Nanobody design against a TsaA-like domain-containing protein

The target was a TsaA-like domain-containing protein, possibly a single domain of it: MEINPIGTAYKKESSDIMKIEIRQDYAEGLEGIDSLKEIVILYWMHELGKKERKKLKVHPRGDPTRPLAGVFTLRSPLRPNPIGVTKVRLVGREENSLFVEGLDAFDESPVVDIKKA

The starting binder was this nanobody, numbered sequentially like the target: EVQLVESGGGLVQTGDSLRLSCAASGSSSILLIMAWFRQAPGKQRELVARVYLNGFTEYADFAKVRFTISRDTAKQTVYLQMSSLRPEDTAVYYCAVQDITDTYWGQGTQVTVSS

Structure prediction before any mutation:
Amino acid sequence: MEINPIGTAYKKESSDIMKIEIRQDYAEGLEGIDSLKEIVILYWMHELGKKERKKLKVHPRGDPTRPLAGVFTLRSPLRPNPIGVTKVRLVGREENSLFVEGLDAFDESPVVDIKKA
Amino acid sequence: EVQLVESGGGLVQTGDSLRLSCAASGSSSILLIMAWFRQAPGKQRELVARVYLNGFTEYADFAKVRFTISRDTAKQTVYLQMSSLRPEDTAVYYCAVQDITDTYWGQGTQVTVSS
Repeated sequence: MEINPIGTAYKKESSDIMKIEIRQDYAEGLEGIDSLKEIVILYWMHELGKKERKKLKVHPRGDPTRPLAGVFTLRSPLRPNPIGVTKVRLVGREENSLFVEGLDAFDESPVVDIKKA
Repeated sequence: EVQLVESGGGLVQTGDSLRLSCAASGSSSILLIMAWFRQAPGKQRELVARVYLNGFTEYADFAKVRFTISRDTAKQTVYLQMSSLRPEDTAVYYCAVQDITDTYWGQGTQVTVSS
């Protein structure tokens, strides 16, 4: 099973808007997207190492005073497949670039998929 | 550098209409959001309405019925059509535009609604 990134999310410092650049190979998938007010971005939280991804129980919010909880009951990036899922406002499009408001990804995060909200 | 020129403000009577205009020039980047804000004396600046590059709009609750925002992308101009004006709409109205990096503000245009 393979996951193919379709693009990359970029953030300028202090901006509330992120640019998602879609690879040319997937650009036809953007047809019709301009009519959508909101979309769901699936992105890879790529700053975790493989050892951190093997943990299945963590303290919520990293607070050691909280009892351990299973990672599938949480939104923690510490999980086997650190996929972020965020509903965003589509602000506009320029060629293969989408401009979105509300994406909580780090700069240069791989985008793995886009879905209708 | 982005320059904003606002126009259309003035003194009107309750019930009148006004159309504000704001033309942007000098942008090296695409303008993603264009908006109108207002500030009455002694109050904080508040959003009136904004329009996105893709045409979708958002309005403050007080503006939803009486005000309409629109943009002309070819002219890089944003408009605010204000109808059924009330004395509480008296404020300085500011144009704002946003690209991927920064937000730029106009100097403001006074709207005064007399009873």

Nothing was tested at the bench, and all structures and effects on binding are predictions.

The first candidate carried D99→T in the binder's CDR3, where the aspartate had no stable contact with the target. The swap was predicted to be helpful, and the candidate became the incumbent. T99 only grazed target S15. Elsewhere, binder I30 settled against target E94, and binder Y52 lost its hydrogen bond to target R89. These small shifts did not clearly explain the gain.

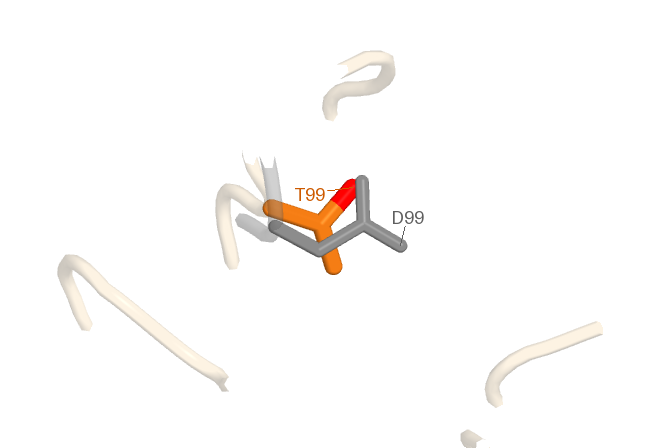
Binder D99→T, with no target residue near enough to draw; close-ups show the old side chain in gray, the new one in orange and target residues in blue. Here and below, any dashes link polar atoms that lie close in one sampled model; a bond that most other predictions lack is treated as absent in the text.

Q98→W replaced a CDR3 glutamine that rested on target I17. The candidate performed about as well as the incumbent in silico and was not kept. Tryptophan lay against the same isoleucine and found no other partner, so its extra bulk apparently added little.

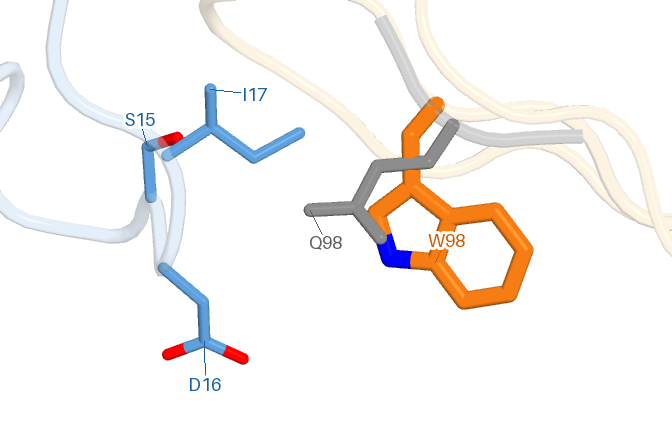
Binder Q98→W beside target S15, D16 and I17.

Next came I100→F, also in CDR3. The isoleucine touched target I17 and F99 and made a backbone hydrogen bond to S15. This candidate was expected to be a stronger binder and took over as the incumbent. F100 kept those contacts and also reached target Y10, K11, K12, M18 and K19, although binder N54 lost its contacts with target V91. The ring probably covered more of this patch, where the hydrocarbon stems of lysines can serve as a nonpolar surface.

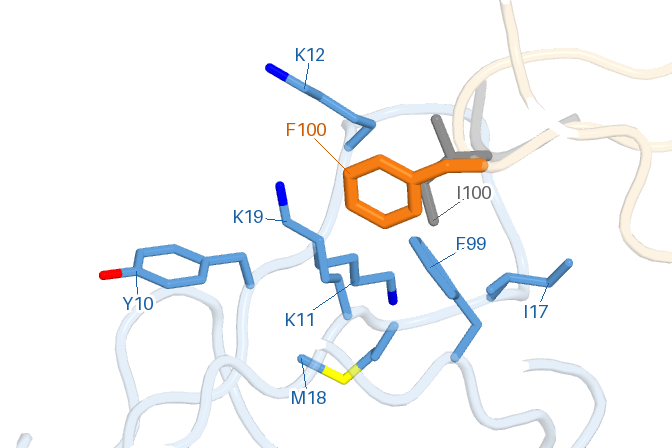
Binder I100→F among target Y10, K11, K12, I17, M18, K19 and F99.

In CDR2, F56→D changed a phenylalanine that lay across target S35, L36 and K37. The swap was predicted to be very harmful and was dropped. D56 formed a salt bridge with K37 but gave up the ring's packing, and the bridge between binder R50 and target E101 also disappeared. An exposed ion pair seemed a poor substitute for a broad nonpolar contact.

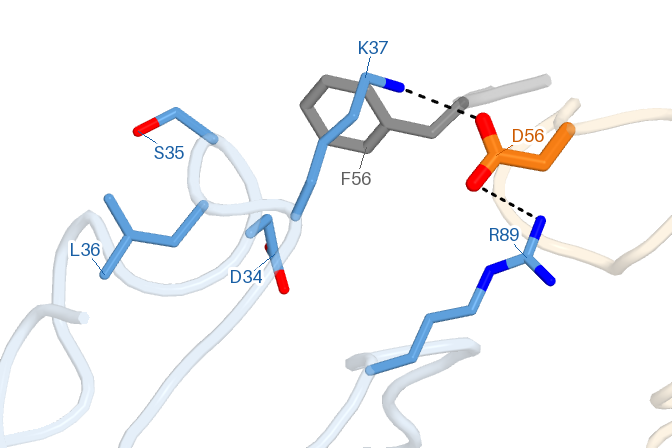
Binder F56→D with target D34, S35, L36, K37 and R89.

E58→D/D102→G combined two swaps. E58, in CDR2, formed a salt bridge with target R89, while D102, in CDR3, had no lasting contact. The pair outperformed the incumbent in silico, and both were carried forward. The shorter D58 still bridged to R89, and G102 stayed clear of the target. Binder N54 regained its backbone hydrogen bond with target V91, and binder Y52 gained a hydrogen bond to target E101. CDR2 may have seated better, but neither swap could be credited alone.

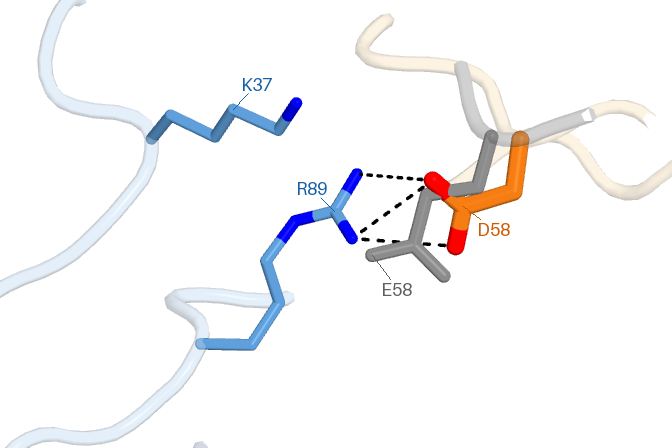
Binder E58→D near target K37 and R89.

F100→D put an acid in place of the ring that spanned target Y10, K11, K12, I17, M18, K19 and F99. A weaker binder was expected, so F100 stayed. The aspartate paired with K12 and lost all of the packing. Although rich in lysines, this patch appeared to reward coverage more than an opposite charge.

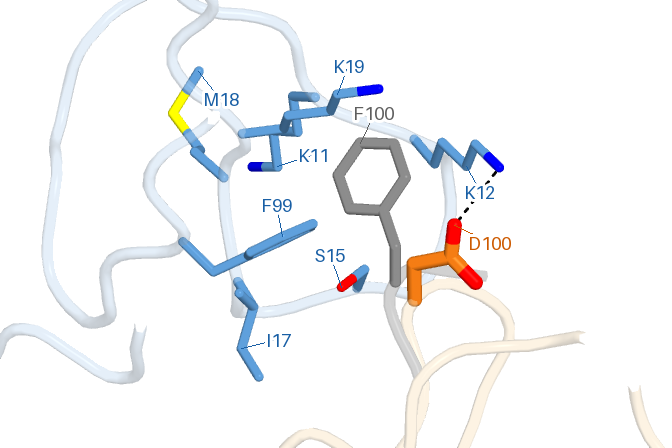
Binder F100→D with target K11, K12, S15, I17, M18, K19 and F99.

F56→R returned to the CDR2 ring that covered target S35, L36 and K37. The candidate underperformed badly in silico and was set aside. Arginine leaned on K37 alone and brought its positive charge close to target R89. Binder L53 and N54 also lost hydrogen bonds to the backbone of target V91 and L90, respectively. Repulsion may have contributed, but since both charges fared poorly at position 56, loss of the ring was the likelier common cause.

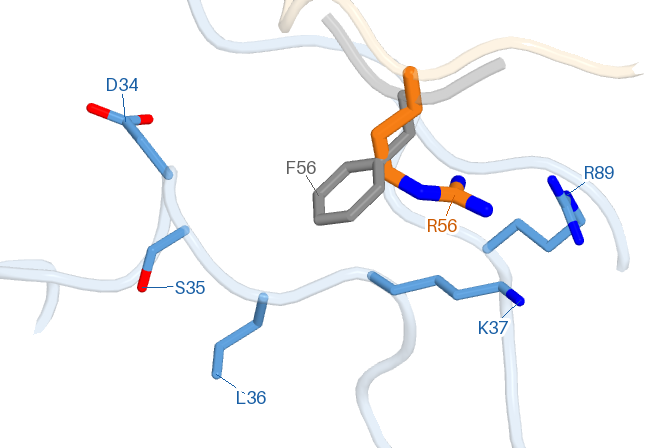
Binder F56→R with target D34, S35, L36, K37 and R89.

R50→K altered a CDR2 arginine that bridged to target E101 while sitting near the like charge of target R89. The swap was predicted to be harmless but no improvement, and the incumbent stood. Lysine kept the salt bridge and no longer approached R89 closely. Either basic residue seemed adequate, and easing the apparent repulsion brought no clear benefit.

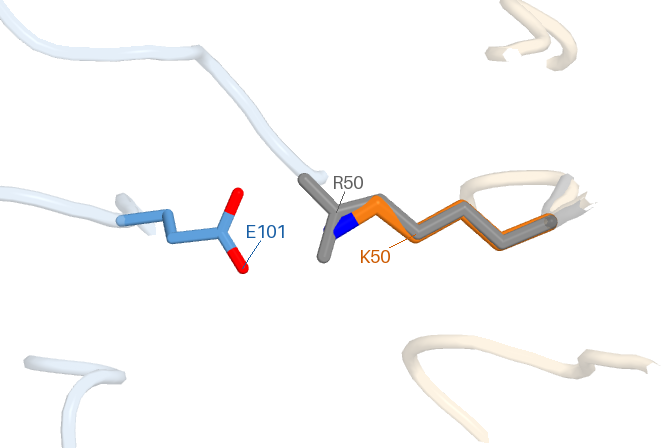
Binder R50→K opposite target E101.

Y52→L targeted a CDR2 tyrosine that rested on target R89 and V91 and hydrogen-bonded to E101. The result was expected to be a stronger binder, and it replaced the incumbent. Leucine still sat against R89 and V91 but could not make the hydrogen bond. The neighbouring binder L53 gained contact with V91, while binder L32 lost it. The hydroxyl was apparently dispensable, and a smaller nonpolar side chain may have let the loop fit the target strand more snugly.

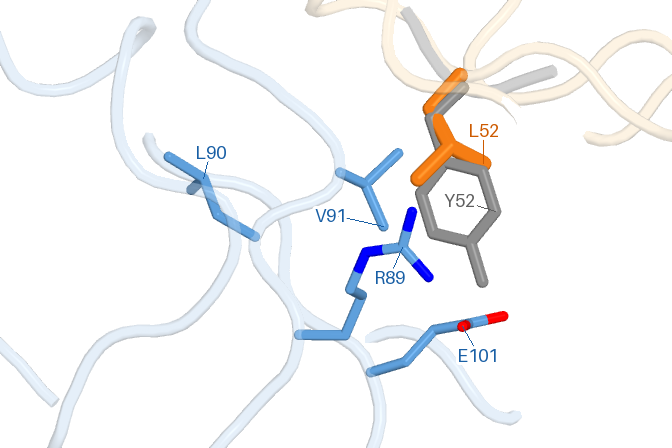
Binder Y52→L with target R89, L90, V91 and E101.

L53→D/F100→L changed CDR2 and CDR3 together. L53 touched target V91 and G92 and shared a backbone hydrogen bond with V91, while F100 now lay on target Y10, K11, K12, M18, K19 and F99. The combination underperformed in silico, and neither swap was kept. D53 retained the hydrogen bond and the G92 contact but stopped packing against V91. L100 touched I17, K19 and F99 and bonded to S15 through its backbone, but no longer reached Y10, K11, K12 or M18. Either loss of nonpolar contact could have been responsible.

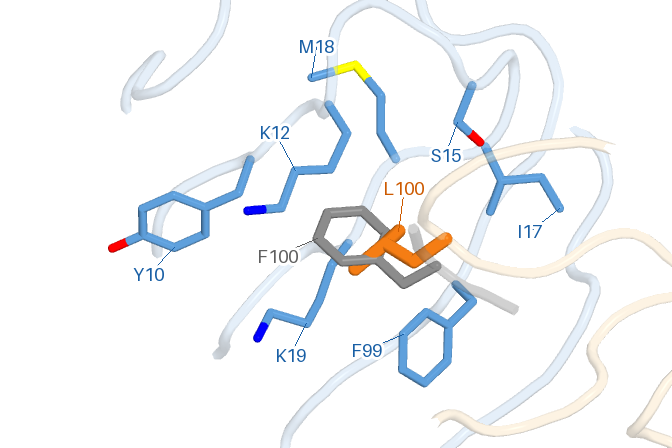
Binder F100→L with target Y10, K12, S15, I17, M18, K19 and F99.

Q98→I revisited the CDR3 glutamine lying on target I17. Binding was predicted to be essentially unchanged, and Q98 remained. The isoleucine only brushed I17, and binder L32 and I33 lost their contact with it. As with tryptophan, a more hydrophobic side chain offered no evident advantage here.

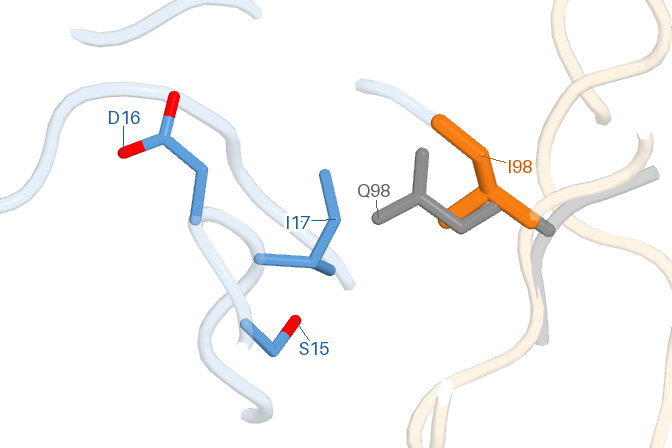
Binder Q98→I beside target S15, D16 and I17.

D58→L exchanged the CDR2 aspartate that was paired with target R89. The candidate was expected to be a much weaker binder and was discarded. Leucine found no stable partner, and binder L53 and N54 lost their packing on target V91 and G92, respectively. Both glutamate and aspartate had made the salt bridge, which suggested that a negative charge here helped anchor CDR2.

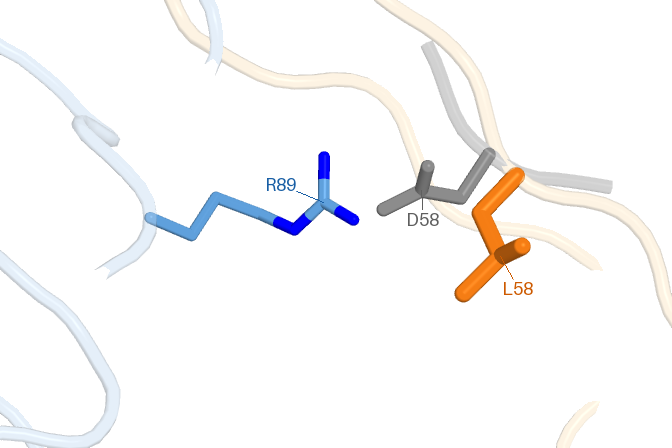
Binder D58→L opposite target R89.

In CDR1, I33→P replaced an isoleucine in contact with target I17. This was predicted to be harmful, so the incumbent was retained. Proline touched target V91 instead, and binder L32 also left I17. Binder L53 shifted from packing on V91 to target D34, L90 and R93, and binder N54 lost its hydrogen bond to target L90. Proline restricts the backbone and lacks an amide hydrogen, so it may have disturbed both loops.

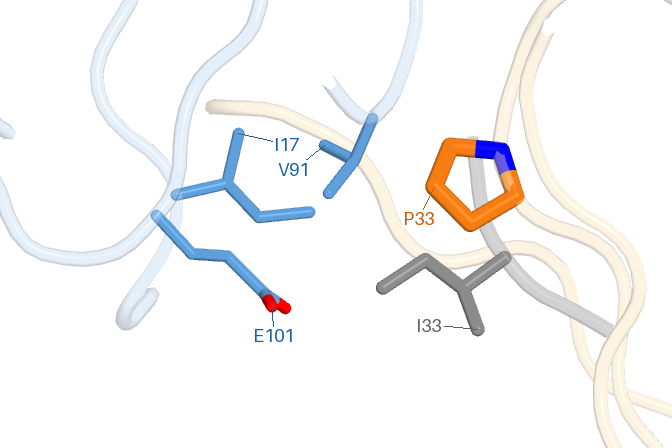
Binder I33→P with target I17, V91 and E101.

N54→D changed a CDR2 asparagine that nestled against target D34, V91 and G92 and hydrogen-bonded to the backbone of L90 and V91. The candidate fell far short of the incumbent in silico and was not adopted. The prediction gave no reliable binding arrangement, so the new contacts were unknown. Plausibly, aspartate could not donate the side-chain hydrogen bond that asparagine can offer a backbone carbonyl, and its charge was unwelcome near D34.

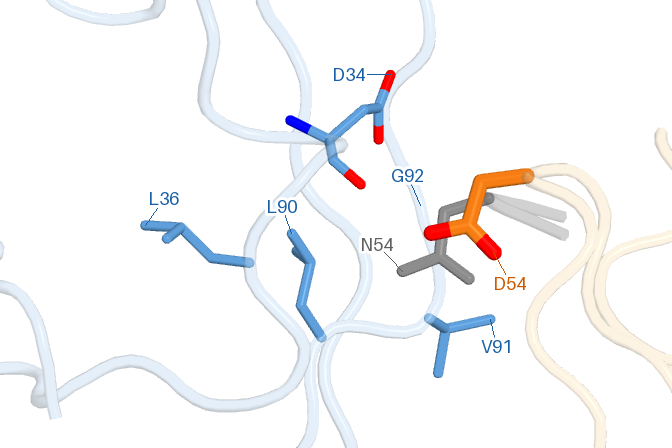
Binder N54→D, laid onto the earlier design's pose, with target D34, L36, L90, V91 and G92.

I30→P altered a CDR1 isoleucine that leaned on target E94. The swap was predicted to be harmless, with no gain, and was left out. Proline made the same contact and the rest of the interface held, suggesting that this position tolerated a constrained backbone better than position 33.

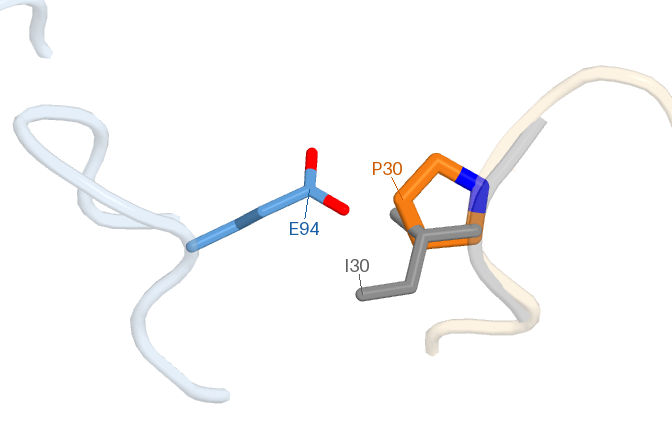
Binder I30→P beside target E94.

T99→L replaced the CDR3 threonine that skimmed target S15. The candidate was level with the incumbent in silico, and T99 stayed. Leucine likewise made only a glancing contact, while binder F100 recovered its backbone hydrogen bond to S15. The side chain at position 99 probably contributed little direct contact in either form.

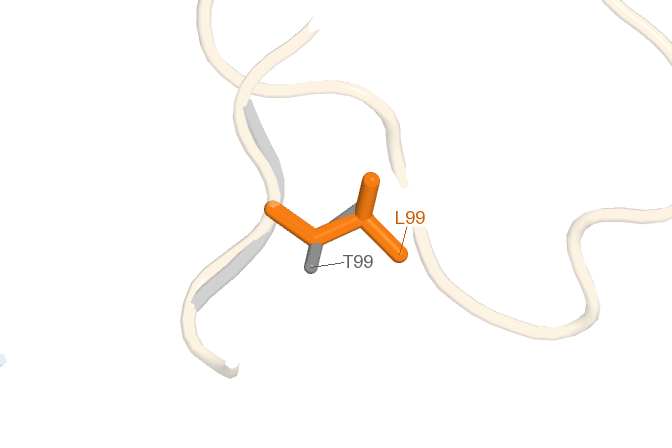
Binder T99→L, with no target residue near enough to draw.

The best design overall carried Y52→L/E58→D/D99→T/I100→F/D102→G. It was expected to be a much stronger binder than the starting nanobody, and its interface was predicted with confidence.

Its sequence was: EVQLVESGGGLVQTGDSLRLSCAASGSSSILLIMAWFRQAPGKQRELVARVLLNGFTDYADFAKVRFTISRDTAKQTVYLQMSSLRPEDTAVYYCAVQTFTGTYWGQGTQVTVSS

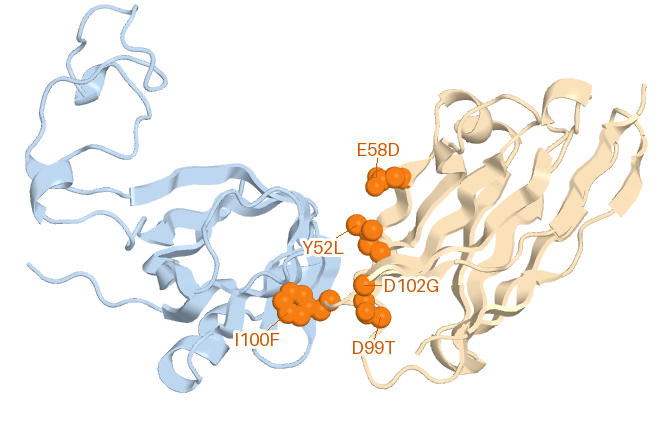
The final complex, with the target in pale blue, the binder in pale orange and the side chains that differ from the start as orange spheres.

The predictions favored a binder that held the target's R89–G92 strand with CDR2. Binder L53 and N54 supplied hydrogen bonds to the target backbone, with asparagine strongly preferred over aspartate at 54. Position 52 did better with leucine than tyrosine against target R89 and V91. Position 58 needed an acid facing target R89, while arginine or lysine served at 50, opposite target E101.

The predictions also favored aromatic rings at two binder positions: 56, over target S35, L36 and K37, and 100, over the patch around target Y10, K12, M18, K19 and F99. Binder L32 and I33 added nonpolar contact with target I17. Positions 30 and 98 tolerated the swaps tried, and threonine or leucine served at 99. The changes to avoid were trading either ring for a charge, even one that made a salt bridge, removing the acid at 58, adding one at 54, and placing proline at 33.